User: How does this nanobody sit on its target, an archaeal protein with a ribosomal L7Ae/L30e/S12e/Gadd45 domain?

Target: MTLKDLVEAKKANKISYGINVVLKLAKKKKLGKNSRVFVCRDTREETLKELETAGVEFEVLKNKKDISRELELDFDSEVFLIN

Starting nanobody: QVQLVESGGGLVQAGGSLRLSCAVSGRSYDYLAPGWFRQAPGKEREFVATISWVLGNTLYADSVKGRFTISRDTAKNMVFLQMNSLKIEDTALYYCAVLNVVLGGGRDPLEYVAYWGQGTQVTVSS

Predicted starting complex, target first:
């Protein structure tokens, strides 16, 4: 279910990558109830702590390598945003 | 393949206290946000509390804030619910659960439950 939504967002070019874009929006209070933040299962604990400290809700995906394969990315990301 | 085993339910007088425990076993992703839900007779199942494994951030339903405390023991893979100042309306079947989301209050926790326990009965008498 969660991965399917991410795959659909990739096809629609609606994914932003990385923690910095999420933290910027959280600081400006622009992460609404329609925004979805995702992390990989093997995301570093420090990254999870930053998200939780900023009050960000997030859903959990498979590990980074599996997600890069499923999304056909040529890079890995710990954090994904659909806004 | 997550197994959740609740214990600690029982009969208690109003104003009393009770502590629920839940042993969590299975896949590692199953530990992201354990929590508690409850279902009173004739009512829908409702959220009580959740805690993140990593930072220990908590979220409570308004009806239990200040009276209930969720906690966890990462070494033993256990989740607890300390229930104080119990009221008759707290009478319910209490379920341990694991969410596939870490919540900040903007989402309905019931929509994100991946696994349910079998429940433990809490009965509060006057």
């Amino acid at each position: 279910m969660t991965l399917k939504d991410l795959v659909e967002a990739k096809k629609a070019n609606k994914i932003s990558y990385g923690i910095n874009v999420v933290l910027k929006l959280a600081k400006k209070k622009k992460l609404g109830k329609n925004s979805r933040v995702f992390v990989c299962r093997d995301t570093r604990e420090e990254t999870l702590k930053e998200l939780e400290t900023a009050g960000v809700e997030f859903e959990v995906l498979k590990n980074k390598k599996d997600i890069s394969r499923e999304l056909e990315l040529d890079f890995d990301s710990e954090v994904f945003l659909i806004n | 393949q997550v197994q959740l085993v609740e214990s600690g339910g029982g009969l208690v007088q109003a104003g009393g206290s009770l502590r629920l425990s839940c042993a969590v076993s299975g896949r590692s992703y199953d530990y992201l946000a354990p929590g508690w839900f409850r279902q009173a007779p004739g009512k829908e199942r409702e959220f009580v509390a959740t805690i993140s494994w990593v930072l220990g951030n908590t979220l409570y339903a308004d009806s239990v804030k200040g009276r209930f405390t969720i906690s966890r023991d990462t070494a033993k893979n256990m989740v607890f619910l300390q229930m104080n100042s119990l009221k008759i309306e707290d009478t319910a079947l209490y379920y341990c659960a694991v969410l596939n989301v870490v919540l900040g209050g903007g989402r309905d926790p019931l929509e994100y439950v991946a696994y349910w326990g079998q429940g433990t009965q809490v009965t509060v008498s006057s």

Expert: All structures and binding effects here are computed, not measured. With each chain numbered sequentially, CDR3 runs along the target's E57 to V60, its N100 and V102 making backbone hydrogen bonds with target V60 and F58. CDR2 meets the helix bearing target E45, K49 and E52, while CDR1 reaches target R41 and V60. This design is the first incumbent, the best so far, on which each mutant is built and against which it is judged.

User: The binder's S52 hydrogen-bonds to target E52, and G104's backbone to target E57. What does S52R/G104R do?

Expert: It is predicted to be damaging, and the complex cannot be modelled reliably. Arginine suits acidic neighbors in principle, but either replacement might be too bulky. This pair cannot tell us which.

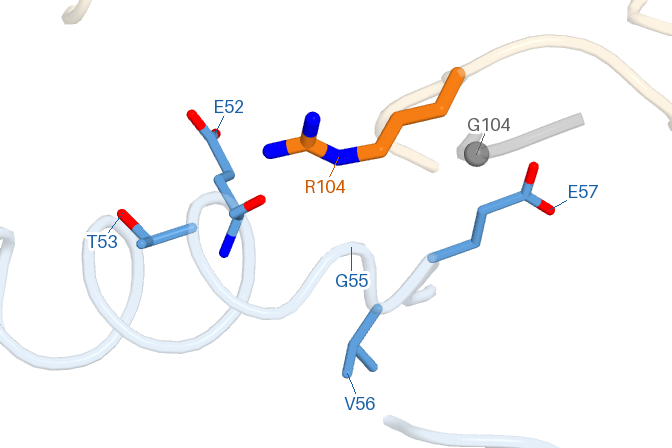
G104R is shown near target E52, G55 and E57, with the old side chain gray, the new one orange and target residues blue. The close-ups each come from a single predicted structure, whose polar contacts are dashed; the discussion ignores those that don't recur across predictions.

User: And D30N in CDR1, where the aspartate only grazes target R41?

Expert: It scores about level with the incumbent, which stays. The asparagine brushes target E45, and the binder's Y31 settles against target R41 and V60. The charge at this peripheral position seems to matter little.

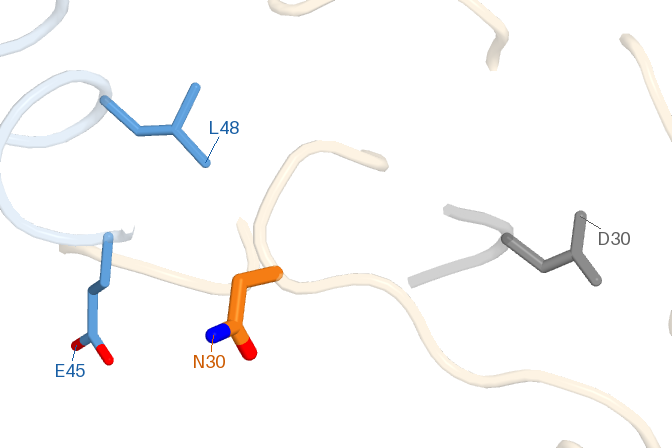
D30N appears with target E45 and L48, the old binder overlaid on the new pose.

User: The binder's R107 forms salt bridges with target E57 and E59 and hydrogen-bonds to the S35 backbone, though it lies near the target's positive R36. What about R107E?

Expert: That brings a large predicted loss, with no dependable pose. Reversing the charge probably turns attraction to the target's glutamates into repulsion, outweighing any benefit near R36.

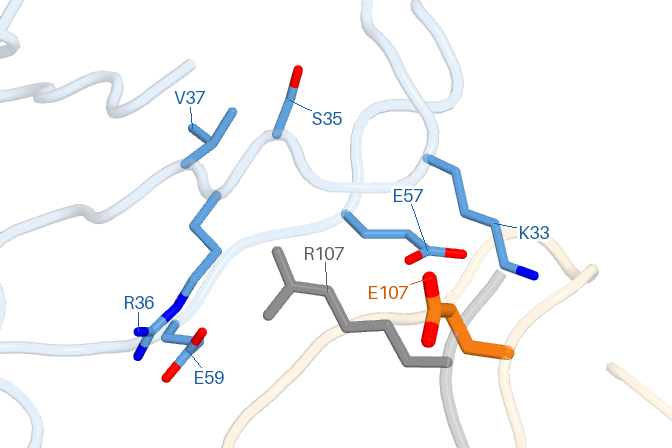
R107E is shown with target S35, R36, E57 and E59.

User: V102 rests against target E52 and F58 and pairs with the F58 backbone, while L103 skims target E57. How does V102R/L103M fare?

Expert: It scores far below the incumbent, and its placement is uncertain. A long, charged side chain may fit poorly where valine sits beside the paired backbones, but the methionine could contribute too.

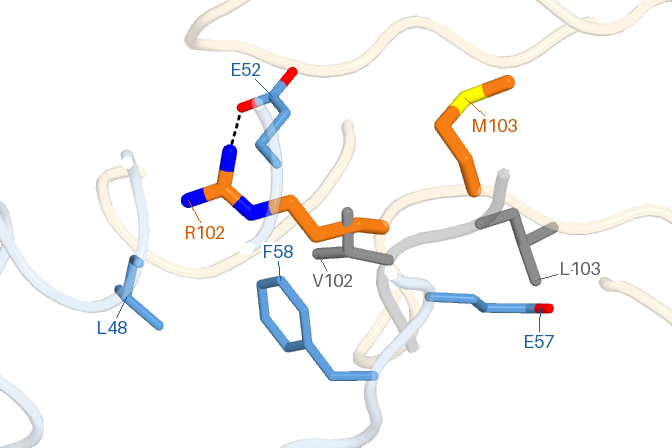
V102R/L103M is shown with target L48, E52, E57 and F58.

User: What of S28V, at a CDR1 serine that just reaches target R41?

Expert: It is predicted to be tolerated, without gain, so it is not kept. The valine makes no lasting target contact, suggesting that this position contributes little.

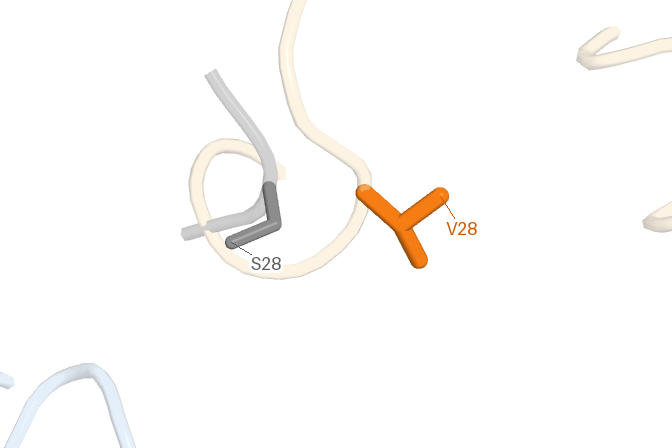
S28V is shown with the old binder overlaid on the new pose and no target residue near enough to draw.

User: V101 lies against target E59, and R107 bridges to target E57 and E59. What happens with V101Y/R107N?

Expert: The mutant scores below the incumbent and yields no trustworthy pose. Asparagine cannot form arginine's salt bridges, a plausible cause, though the tyrosine's bulk is not tested separately.

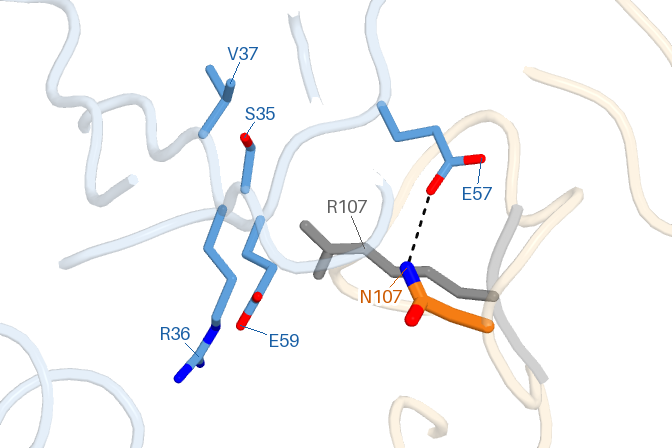
R107N is shown with target S35, R36, E57 and E59.

User: The binder's N57 hydrogen-bonds to target E52. What does N57H do?

Expert: The predicted effect is neutral, and the incumbent stands. Histidine only brushes target E52, while the binder's L32 gains contact with target L48. Either the hydrogen bond is dispensable or the new contact offsets its loss.

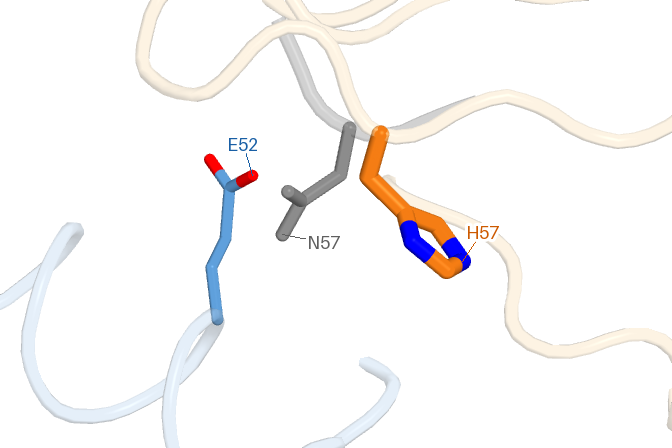
N57H is shown beside target E52.

User: What about G104R alone, at the glycine whose backbone bonds to target E57?

Expert: This is a predicted gain and becomes the incumbent. Arginine keeps the backbone bond and lays its side chain against target G55 and E57, probably adding both contact and favorable charge. That points to S52R as the problem in the earlier pair.

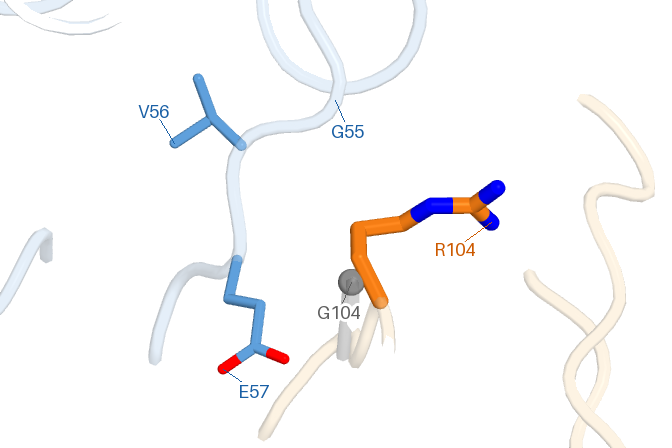
G104R is shown with target G55, V56 and E57.

User: Then S52L, replacing the binder's serine that hydrogen-bonds to target E52?

Expert: It is predicted to be severely damaging, leaving no reliable pose. Leucine has no hydroxyl to offer the glutamate and, like arginine, may be too large here.

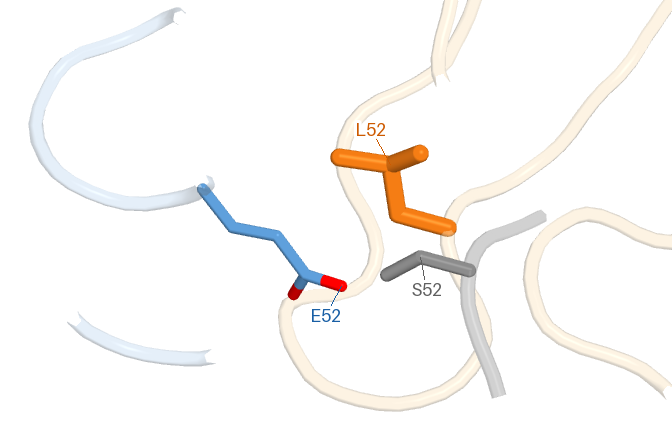
S52L is shown beside target E52.

User: And S52T, at that same hydrogen-bonding serine?

Expert: The modelled interface improves, so S52T joins G104R in the incumbent. Threonine retains the hydrogen bond and also presses against target E52. A small hydroxyl-bearing side chain seems to suit the site, with room for an extra methyl group.

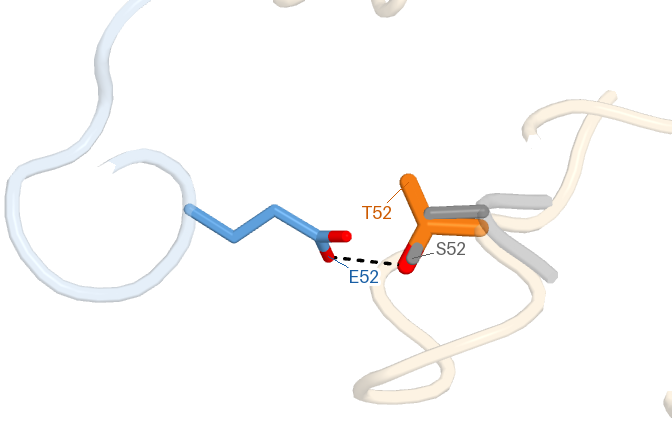
S52T is shown beside target E52.

User: R104 now lies against target G55 and E57, with its backbone bonded to E57. How does R104L compare?

Expert: It scores below the incumbent. Leucine keeps the same contacts, so these do not explain the drop. Arginine's positive charge may be what helps beside this acidic surface.

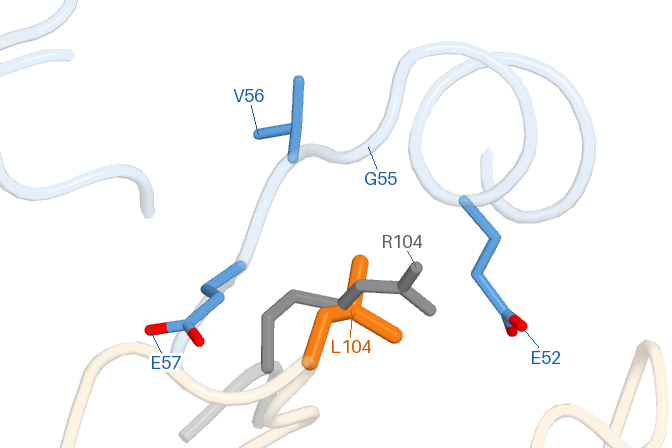
R104L is shown with target E52, G55, V56 and E57.

User: Neither A33 nor W53 of the binder touches the target consistently. What comes of A33S/W53R?

Expert: The pair is predicted to be advantageous, and both mutations enter the incumbent. S33 still makes no consistent contact, and R53 only grazes target L48. Elsewhere, the binder's L32 gains contact with target E59, and its R27 approaches the like-charged target R41. The loops may settle differently, but the contacts offer no clear explanation, and neither mutation can be credited alone.

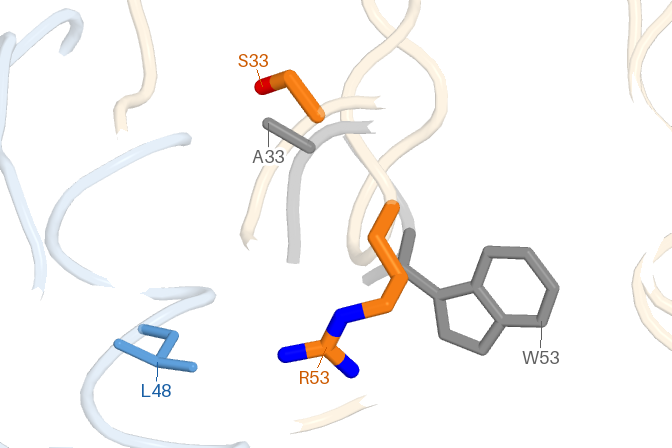
A33S/W53R is shown with target L48.

User: L32 now rests on target F58, E59 and V60, while L103 skims target E57. What about L32W/L103N?

Expert: The modelled interface deteriorates. Tryptophan lies against target R41 instead of leucine's partners, N103 still hardly reaches target E57, and the binder's L55 gains a backbone bond to target E52. The large ring may not fit leucine's niche, although the asparagine could share the blame.

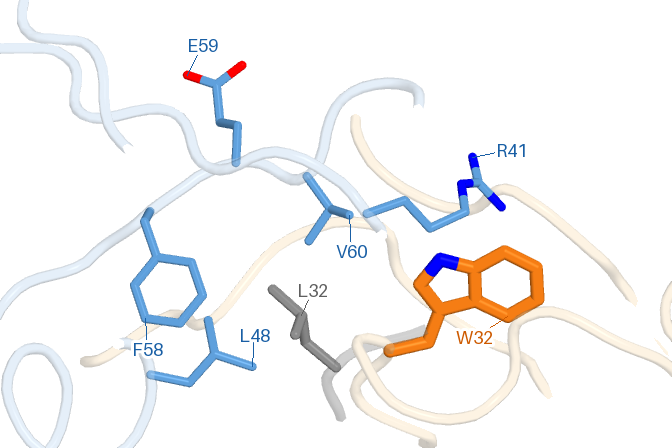
L32W is shown with target R41, L48, F58, E59 and V60.

User: What does L103I/G106S do, given L103's light touch on target E57 and G106's backbone bond to it?

Expert: It gives a predicted loss. Isoleucine remains marginal to the interface, while serine keeps the backbone bond and adds a side-chain hydrogen bond to target E57. The contacts do not account for the result; either mutation might strain the loop.

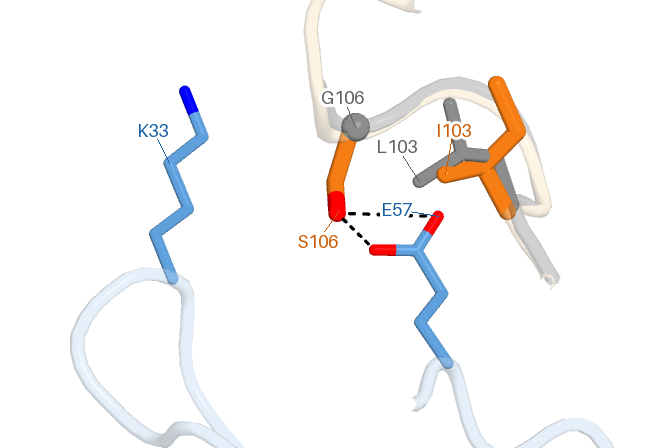
L103I/G106S is shown with target K33 and E57.

User: V102 touches target E52 and F58, and R107 holds a salt bridge to target E57 and a bond to the S35 backbone. How does V102M/R107Y fare?

Expert: It scores far below the incumbent. Methionine keeps the backbone pairing and contact with target F58 but loses E52. Tyrosine leans on target E57 and E59 without arginine's bonds. In the binder, L32 leaves target E59, R27 moves away from target R41, and L55 gains a backbone bond to target E52. The missing salt bridge is a likely factor, consistent with the other R107 mutants, but V102M may also cost something.

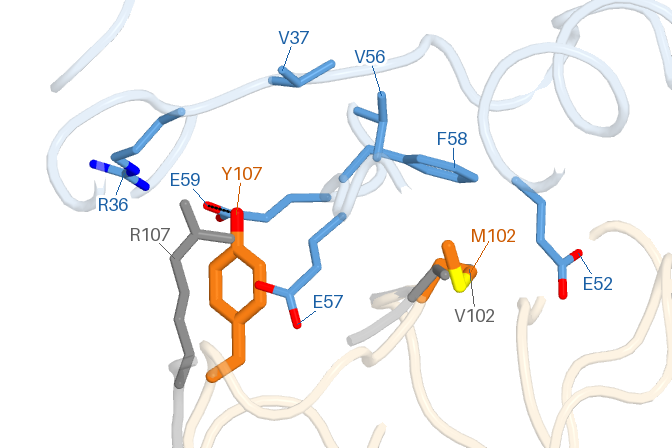
V102M/R107Y is shown with target R36, E52, E57, F58 and E59.

User: And L103E, at the leucine that just brushes target E57?

Expert: It is predicted to be damaging. The glutamate lies against target E57, bringing like charges together. The binder's G105 loses its bond to E57, and V101 its contact with target E59; R107 gains contact with E59 but loses its bond to target S35. Repulsion plausibly unsettles the loop.

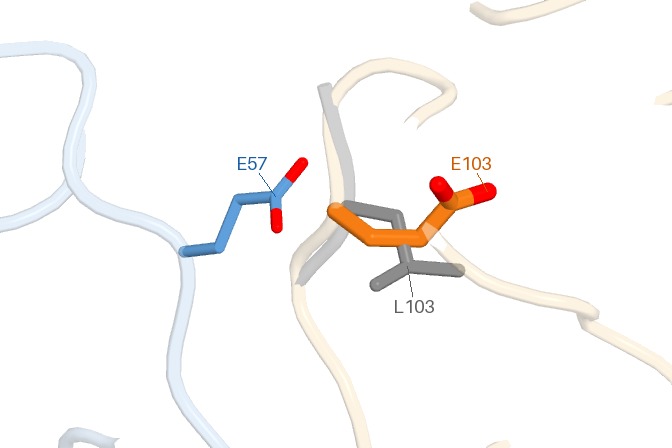
L103E is shown beside target E57.

User: The binder's L55 rests on target K49 and E52. What does L55R do?

Expert: The modelled interface deteriorates sharply. Arginine keeps those contacts and adds a hydrogen bond to target T53; the binder's L103 moves against target E57, while L32 leaves target E59. The contacts do not readily explain so large a drop, but a positive charge beside target K49 may be less suitable than leucine's nonpolar surface.

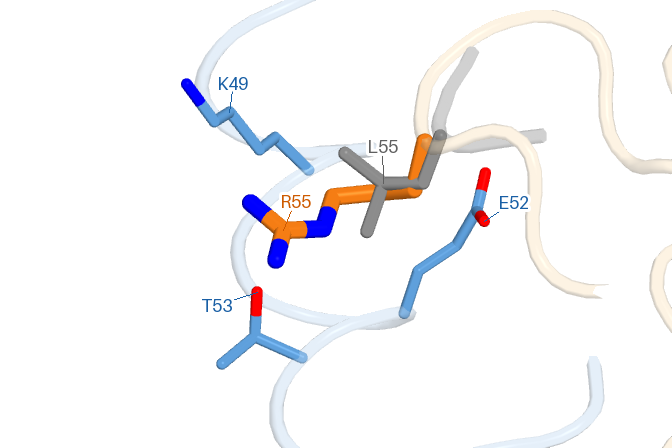
L55R is shown with target K49, E52 and T53.

User: G105 bonds to target E57 through its backbone. What about G105L?

Expert: The result is a large predicted loss. That bond disappears and leucine only skims E57. The binder's N57 loses its bond to target E52 and L32 its contact with target E59, though L55 gains a backbone bond to E52. Glycine probably permits a turn that leucine distorts.

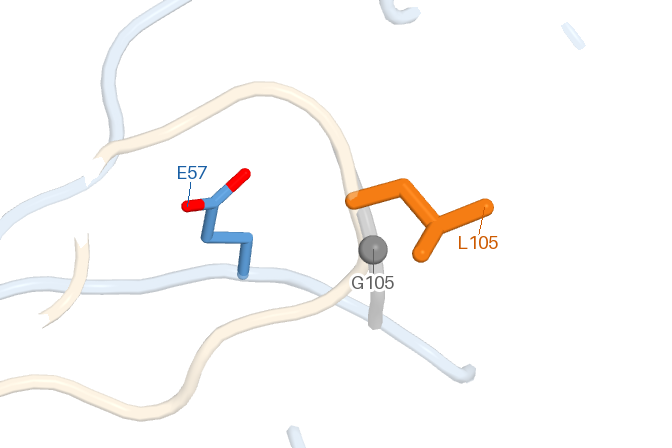
G105L is shown beside target E57.

User: Which design is best overall?

Expert: The incumbent carrying A33S/S52T/W53R/G104R scores far above the starting design, with a confidently predicted interface.

Its sequence is: QVQLVESGGGLVQAGGSLRLSCAVSGRSYDYLSPGWFRQAPGKEREFVATITRVLGNTLYADSVKGRFTISRDTAKNMVFLQMNSLKIEDTALYYCAVLNVVLRGGRDPLEYVAYWGQGTQVTVSS

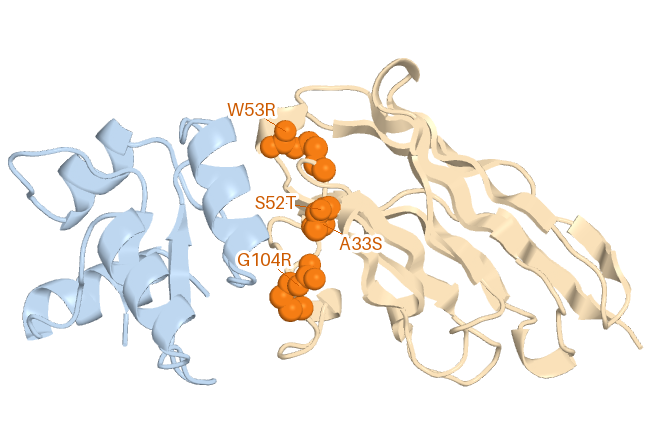
The final complex shows the target in pale blue, the binder in pale orange and the side chains that differ from the start as orange spheres.

User: What does this target want from a binder?

Expert: The predictions favor a CDR3 that pairs with the target's F58 and V60 backbone through V102 and N100, and cradles target E57 with backbone bonds from positions 104 to 106. They favor arginine at binder positions 104 and 107 beside that acidic patch, and glycine at 105. The binder's L32, V102, L103 and G106 look worth keeping, though much of that evidence comes from paired mutations.

Against the target's helix, they favor a small hydroxyl side chain at binder position 52 to engage target E52, with threonine ahead of serine, and leucine at 55 against target K49. The binder's S33 and R53 are supported only as a pair, while its positions 28, 30 and 57 tolerate the replacements tried.

The modelled liabilities are negative charge near target E57 and E59, bulk at binder positions 52 and 105, and arginine at binder position 55. An added hydrogen bond does not by itself ensure a predicted gain.